Side-chain changes in a minibinder directed at an Arenibacter MepB family protein

Target, a MepB family protein from Arenibacter: MPIDTCDLYITKLEMEKEGQTYEACSYELGTLKVRARRSKITPKKCGQFVTVWKRDENGQTTPFKDSDSIDLLVITSCQGSLLGQFIFPKSILVEKGIIASSKNRGKRGFRVYPPWSKPMNKTAQSTQRWQKNYFIYSEK

Starting minibinder, 64 residues: RKRTEEFERFGLDIIVHYDKDDRIKAVSIVDKYGNSLVIRLDKDGRVEEVFFVDKDGDRKLEKR

A model of the two together, with the target as the first chain:
């Protein structure tokens, strides 16, 4: 039987030094390590774009790795009056090649397709399909 | 009840589910209609799975 009320605390909230266009921040939700972003509408392409990179010790941008201390990537998407959150666990990001692993190099950014978007090509439709499993509408 | 986190400013409720050993078993993020995203944890506190549940309690999963 679940116990259904509890306070969770955000700790260690930090605005990331870079990625401010995407409102990048990181925090802990209970014990979970969260990286948060806001995606952006780009001209002439369906969906929205979001960056998910870090800097290595040489100052170069690099994808996150499966060994990095990240549990969730939370992406806020907005378009007009429509607003929602993607909550991606590390495992799906690794599986889809967004976070680097032994099998994939990872990506520095990727497109998200909120359920309200209407992609016309098959690759984008397939991407939207799996992403819908991790999306919830919210209010402004 | 206090919640100080990103989701509260967006009208989302947080419900924490504990197992019999007082470890967090799952975290539910719930919209105003009763739909939720459920973050399920393993015994080590790592995220095992995230999935959507509609207001009627039905788990919806699209594949491909």
């Amino acid at each position: 039987m679940p116990i259904d009320t509890c306070d969770l605390y955000i700790t260690k909230l930090e605005m990331e030094k870079e990625g401010q266009t995407y409102e990048a921040c990181s925090y802990e939700l209970g014990t979970l390590k969260v990286r948060a972003r806001r995606s952006k509408i780009t001209p002439k392409k369906c969906g929205q774009f979001v960056t998910v990179w870090k800097r290595d010790e040489n100052g170069q941008t690099t994808p996150f790795k499966d060994s990095d201390s990240i549990d969730l990537l939370v992406i806020t998407s907005c378009q007009g009056s429509l607003l929602g959150q993607f909550i991606f666990p590390k495992s799906i990001l690794v599986e889809k090649g967004i976070i680097a692993s032994s099998k994939n190099r990872g990506k520095r950014g990727f497109r998200v397709y909120p359920p309200w978007s209407k992609p016309m090509n098959k690759t984008a439709q397939s991407t939207q399909r799996w992403q819908k499993n991790y999306f919830i509408y919210s209010e402004k | 009840r206090k919640r100080t986190e990103e989701f509260e400013r967006f009208g989302l409720d947080i419900i924490v589910h504990y197992d019999k050993d007082d470890r967090i078993k799952a975290v539910s993020i719930v919209d105003k209609y009763g739909n939720s995203l459920v973050i399920r944890l393993d015994k080590d506190g790592r995220v095992e799975e995230v999935f959507f549940v509609d207001k009627d309690g039905d788990r919806k999963l699209e594949k491909r």

The site lay largely on the target's β-strands, where Leu32, Leu72, Val74, Ile87, Tyr134, Phe135 and Ile136 offered a hydrophobic surface alongside polar Gln85, Asn133 and Glu139. The binder met it with its own strands and loops. All structures and effects described here were predicted by computation, and none was tested in the laboratory. Each step altered the best design so far, called the template. Changed residues always belonged to the binder.

Step 1. Lys2Tyr and Glu62Ala altered loops near the two ends of the binder. Lys2 had grazed target Asp7, and the backbone of Glu62 had hydrogen-bonded to target Asn133. Against the target, the pair was predicted to make a far worse binder and was dropped. No reliable binding arrangement emerged, and the effects of the two changes could not be separated.

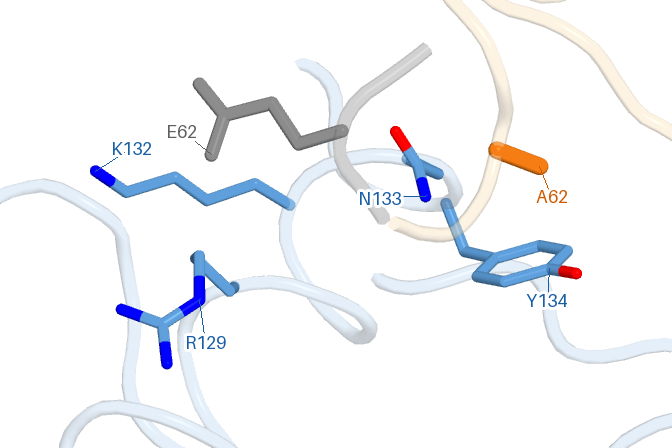
Glu62Ala near target Lys132, Asn133 and Tyr134, with the old side chain in gray, the new one in orange and target residues in blue. Only one of the repeated predictions is pictured each time, with dashes for its possible hydrogen bonds; the description keeps to bonds found in a majority of the models.

Step 2. Lys2Glu alone reversed the charge of the residue that lightly touched target Asp7. The variant was predicted to associate far less readily than the template and was discarded. Its position on the target was uncertain. Repulsion between the new carboxylate and Asp7 may have contributed, although so marginal a contact hardly explained so large a loss.

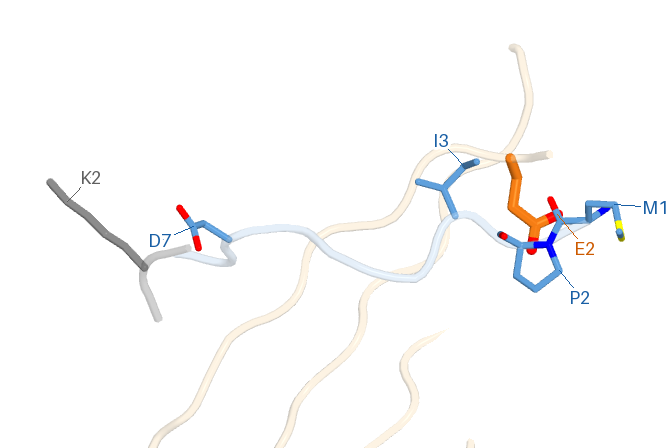
Lys2Glu beside target Met1, Pro2, Ile3 and Asp7.

Step 3. Val30Thr exchanged a methyl group for a hydroxyl in strand 3, where the valine had brushed target Ile136. When it was introduced, the modelled complex was far weaker, and valine was retained. The variant had no well-defined placement. Since the two side chains are similar in shape, added polarity was the likely cause, perhaps acting on the binder's own fold.

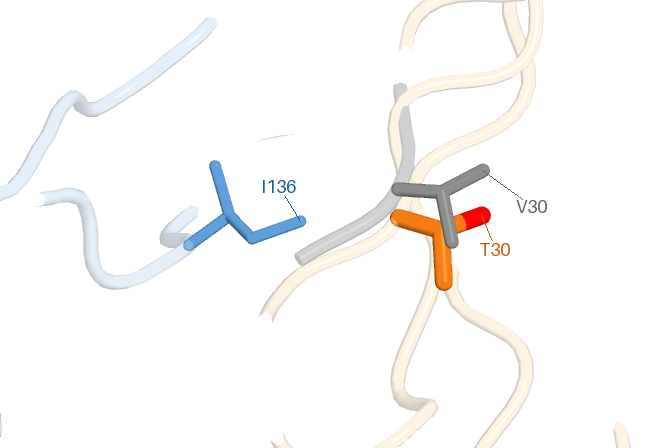
Val30Thr beside target Ile136.

Step 4. Phe10Asn, His17Phe and Glu62Phe were made together. Phe10, in a loop, had rested against target Leu83 and Gln85 and shared a backbone hydrogen bond with Glu139. His17 had grazed target Ile3, and the Glu62 backbone had bonded to target Asn133. The combination made for a much poorer predicted binder and was rejected. New contacts could not be assigned. Loss of the aromatic packing at position 10 was a plausible cause, though it was not isolated.

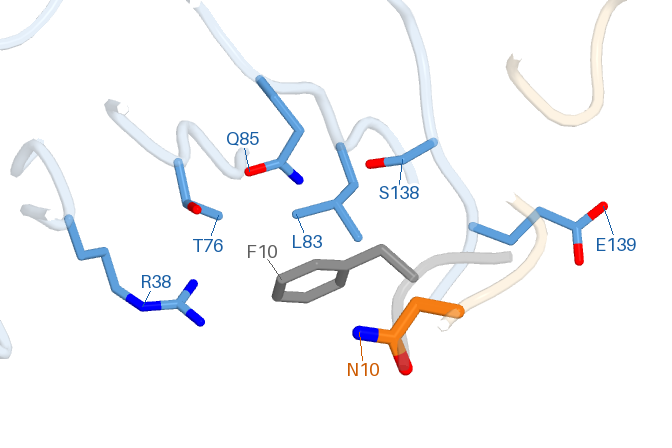
Phe10Asn among target Thr76, Leu83, Gln85 and Glu139.

Step 5. Arg1Gly and Lys2Leu accompanied Phe7Tyr in strand 1. Both basic residues had lightly touched target Asp7, Arg1 also reaching Cys6, while Phe7 had lain against target Val74. This variant was computed to associate less readily than the template, which was retained. The binder shifted: Tyr7 met target Leu29, and positions 1 and 2 held no steady contact. Binder Ile29 gained target Ile136, but Phe10 lost target Leu83. The added hydroxyl may have suited the nonpolar surface poorly, although the lost positive charges could also have mattered.

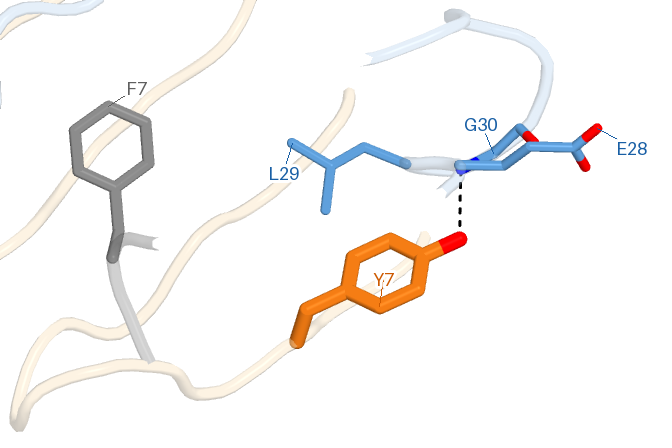
Phe7Tyr beside target Glu28, Leu29 and Gly30.

Step 6. Arg9Tyr, Ile24Glu and Asp31Asn were combined. Arg9 in strand 1 had only skimmed target Glu139, loop residue Ile24 had no steady partner, and Asp31 in strand 3 had leaned on target Ile136. With these changes the predicted complex was tighter, and the variant became the template. In a shifted arrangement, Tyr9 covered target Val74 and Gln85. Glu24 lay against target Gly30 and Leu32 and hydrogen-bonded to the backbone and side chain of Thr31. Asn31 kept Ile136 and bonded to the backbone of target Tyr137. Elsewhere, binder Phe10 reached target Thr76, Leu12 reached target Gln85, and Gly11 formed a backbone bond with target Glu139, while Val47 left target Leu32. Aromatic packing and new hydrogen bonds probably helped, but no single change could be credited.

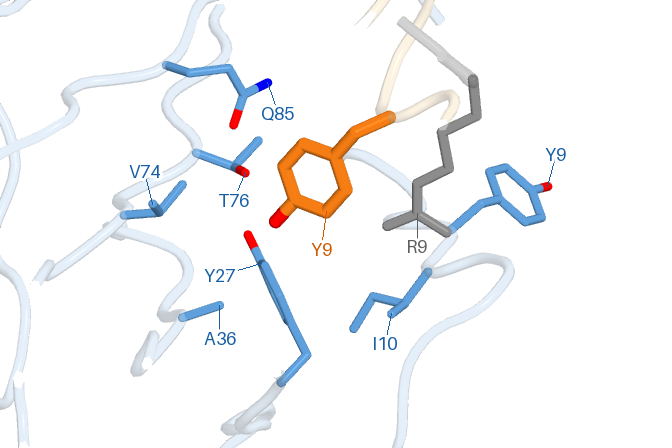
Arg9Tyr among target Tyr27, Val74, Thr76 and Gln85.

Step 7. Glu24His and Gly45Trp altered two loop positions. Glu24 had bonded to target Thr31 and touched Gly30 and Leu32, and Gly45 had just reached the same leucine. The pair made for a far worse binder in the prediction and was set aside. No dependable bound structure resulted. Histidine may have failed to reproduce the carboxylate's hydrogen bonds, or tryptophan may have crowded its loop.

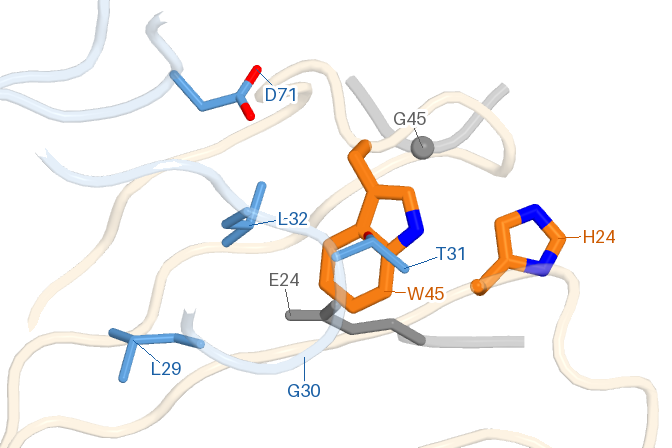
Glu24His and Gly45Trp near target Gly30, Thr31, Leu32 and Asp71.

Step 8. Leu12Ile and Tyr18Leu in strand 2 were joined by Val50Ala in strand 5. Leu12 had contacted target Gln85, Ile136 and Ser138, Tyr18 had grazed target Gly30, and Val50 had rested on target Pro89 and Tyr134. The variant was expected to associate much less readily than the template and was not kept. Its contacts were unresolved. Branching nearer the backbone at position 12, or the reduced bulk at 18 and 50, could have loosened the packing.

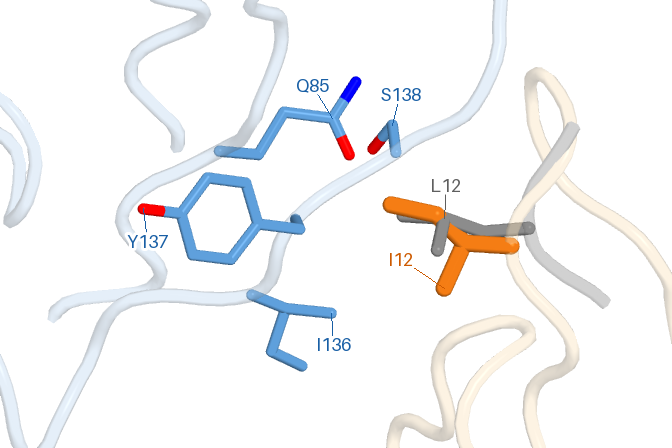
Leu12Ile beside target Gln85, Ile136, Tyr137 and Ser138.

Step 9. Leu12Phe enlarged the residue facing target Gln85, Ile136 and Ser138, and Lys32Asn shortened a loop residue that had lain along target Glu139. When both were introduced, the computed complex was far weaker, so the template stood. The binder could not be placed with confidence. The ring may have fitted poorly in leucine's space, and removing a positive charge beside Glu139 may have added to the cost.

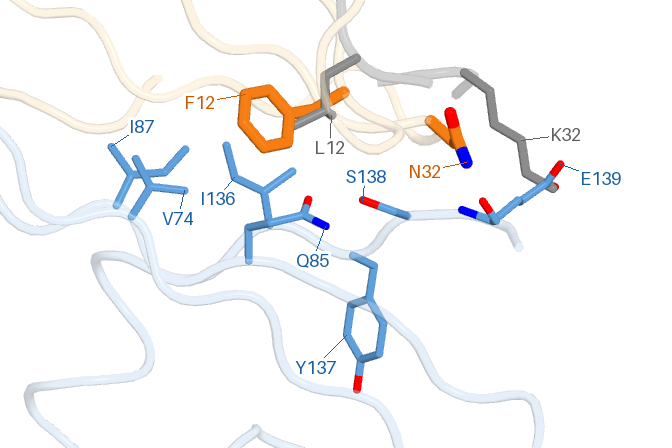
Leu12Phe and Lys32Asn near target Gln85, Ile87, Ile136 and Glu139.

Step 10. Glu62Asp and Arg64Tyr altered the C-terminal tail. In this template Glu62 had no lasting target contact, and Arg64 lay against target Tyr137. Against the target, the pair made for a better predicted binder, and both changes were carried forward. Asp62 only brushed target Asn133, and Tyr64 had no steady partner at this stage, so these contacts did not explain the gain.

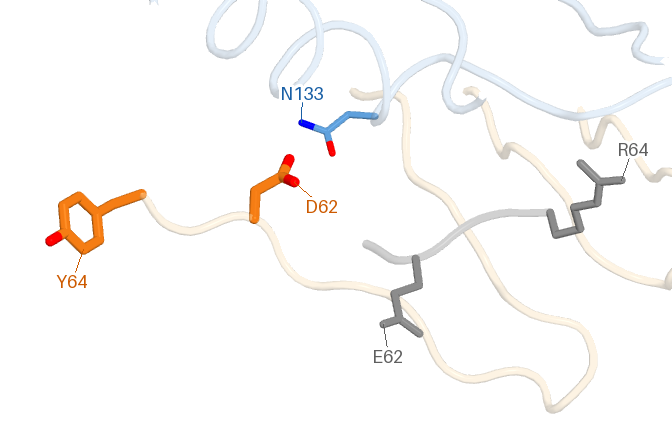
Arg64Tyr and Glu62Asp with target Asn133.

Step 11. Leu12Asp was paired with Lys32Ala. Leu12 had sat against target Gln85, Ile136 and Ser138, and Lys32 had formed a salt bridge with target Glu139. The variant was predicted to associate far less readily than the template and was abandoned. No credible docked arrangement remained. A carboxylate would probably be costly to bury against Ile136, and alanine could not form the salt bridge, so either change may have been responsible.

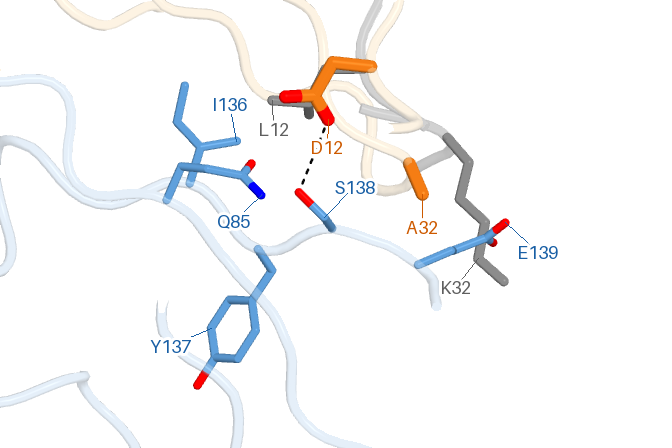
Leu12Asp and Lys32Ala near target Gln85, Ile136, Ser138 and Glu139.

Step 12. Gly11Asn, Ile29Thr and Asp62Ser came together. Loop residue Gly11 had shared a backbone bond with target Glu139, Ile29 in strand 3 had pressed on target Ile87, and Asp62 had grazed target Asn133. With all three in place, the modelled complex was much weaker, and none was kept. Its geometry was uncertain. The loop may have needed glycine's conformational freedom, or threonine may have been too polar for the surface at Ile87.

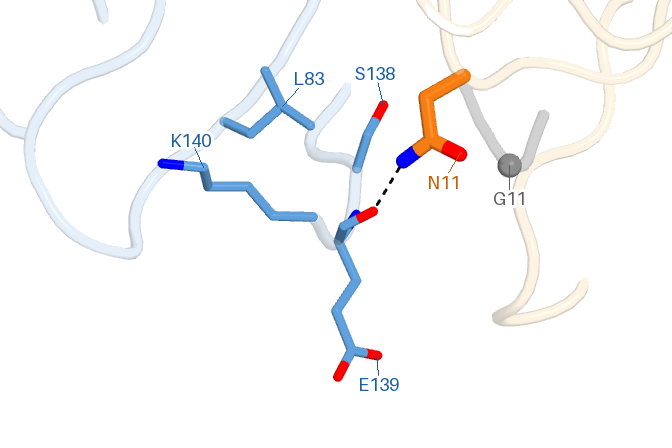
Gly11Asn near target Leu83, Ser138, Glu139 and Lys140.

Step 13. Leu37His replaced a strand 4 residue nestled among target Ile87, Tyr134, Phe135 and Ile136. This change was predicted to make a far worse binder and was rejected. No reliable interface was obtained. The rigid, polar imidazole was probably a poor match for this hydrophobic patch, where it would shed water with little compensation.

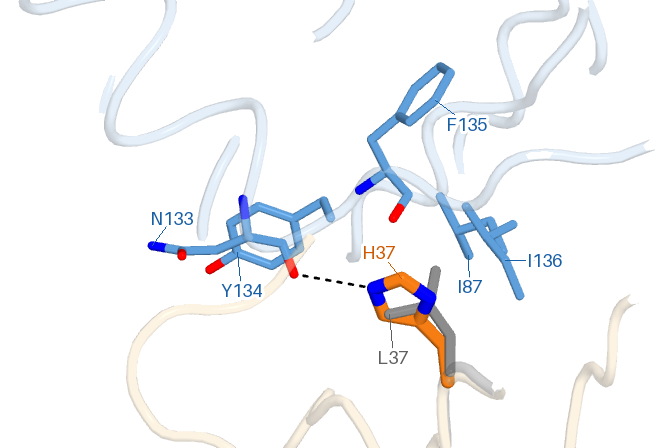
Leu37His among target Ile87, Tyr134, Phe135 and Ile136.

Step 14. Asn31Leu replaced the amide that touched target Ile136 and hydrogen-bonded to the backbone of Tyr137. The variant was computed to associate far less readily than the template, and asparagine stayed. The binder had no clear position on the target. Leucine is of similar size but its side chain cannot hydrogen-bond, which suggested that polarity mattered more here than extra hydrophobic surface.

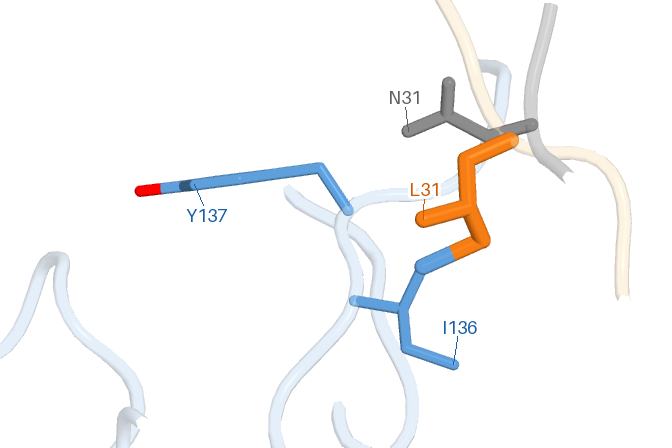
Asn31Leu beside target Ile136 and Tyr137.

Step 15. Leu37Met altered the residue that contacted target Ile87, Tyr134, Phe135 and Ile136. When it was introduced, the predicted complex was tighter, and this variant became the template. Met37 kept the same partners. Binder Phe10, Ile29 and Tyr33 gained packing against target Glu139, Ile136 and Tyr137, respectively, while binder Tyr9 lost target Leu8 and Gly11 lost its bond to target Glu139. Methionine, nonpolar like leucine but unbranched and more flexible, may have let the neighboring residues settle more closely.

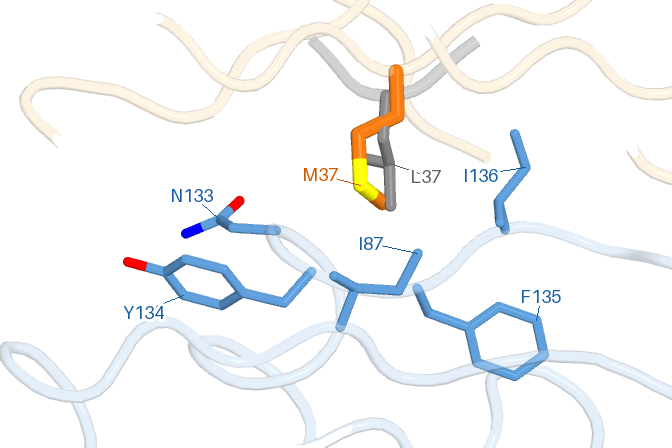
Leu37Met among target Ile87, Tyr134, Phe135 and Ile136.

Step 16. Arg46Lys and Asp58Asn altered loop residues with no steady hold on the target. They made for an essentially unchanged binder in the prediction, and the template was retained. Neither new side chain engaged the target, consistent with conservative changes outside the interface.

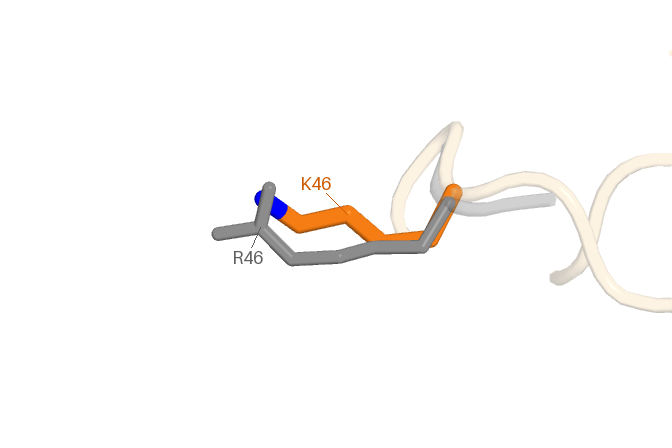
Arg46Lys, with no target residue close enough to be drawn.

Step 17. Ala26Ser added a hydroxyl at a strand 3 position that lacked any persistent target contact. The variant was predicted to associate about as readily as the template and was not adopted. Ser26 also found no partner, which probably explained the tolerance. Binder Val47 regained target Leu32 without evident benefit.

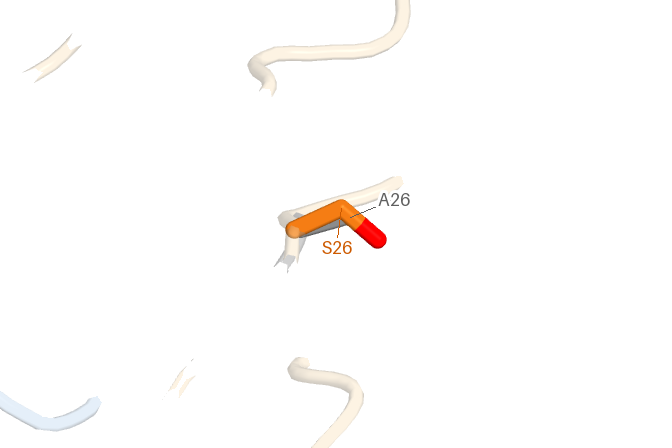
Ala26Ser, with no target residue near enough to appear.

Step 18. Glu24Phe was combined with Lys63Gln in the tail. Glu24 had touched target Gly30 and hydrogen-bonded to Thr31, and Lys63 had both touched and bonded to target Asn133. With these changes the modelled complex was weaker, and the template stood. Phe24 spread over target Leu29, Gly30, Thr31 and Leu32 without hydrogen bonds, while Gln63 bonded to the backbone of target Phe135 and touched Ile136. Binder Val47 gained target Leu32, but Val16 and Tyr33 lost target Leu29 and Tyr137, respectively. Broader packing may not have repaid the lost bonds to Thr31, although the tail change could have contributed.

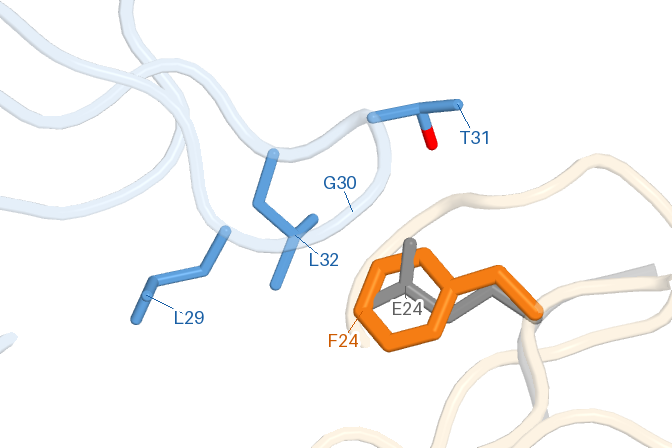
Glu24Phe beside target Leu29, Gly30, Thr31 and Leu32.

The best design overall was the template from step 15: RKRTEEFEYFGLDIIVHYDKDDREKAVSIVNKYGNSMVIRLDKDGRVEEVFFVDKDGDRKLDKY

It carried Arg9Tyr, Ile24Glu, Asp31Asn, Leu37Met, Glu62Asp and Arg64Tyr, and was predicted to bind far better than the starting design, through a confidently modelled interface. In this final structure, binder Tyr64 lay against target Pro115, Lys132, Phe135 and Tyr137.

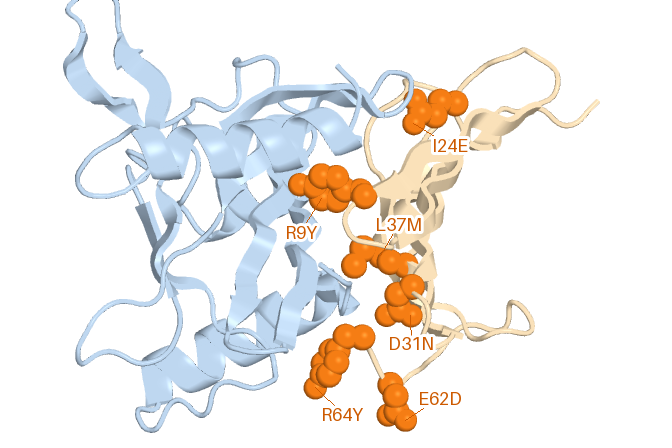
The whole final complex, with the target in pale blue, the binder in pale orange and the side chains that differ from the start as orange spheres.

Overall, the predictions favored closely fitting nonpolar side chains over the target's strands. At binder position 37, facing target Ile87 and Tyr134 to Ile136, methionine was preferred to leucine. Aromatic binder residues Tyr9 and Phe10 covered the region of target Val74, Thr76, Leu83 and Gln85, supported by binder Phe7, Leu12, Ile29 and Val50. Every variant that replaced Leu12 fared far worse, although each carried other changes.

Around this core, the predictions favored polar groups with specific partners: binder Asn31 with the backbone of target Tyr137 and, on less direct evidence, Glu24 with target Thr31 and Lys32 with target Glu139. Binder positions 26, 46 and 58 tolerated conservative changes. The predictions argued against histidine at 37, threonine at 30 and glutamate at 2, and more broadly against placing polar groups on the hydrophobic patch or trading the hydrogen-bonding side chains at 24 and 31 for nonpolar bulk.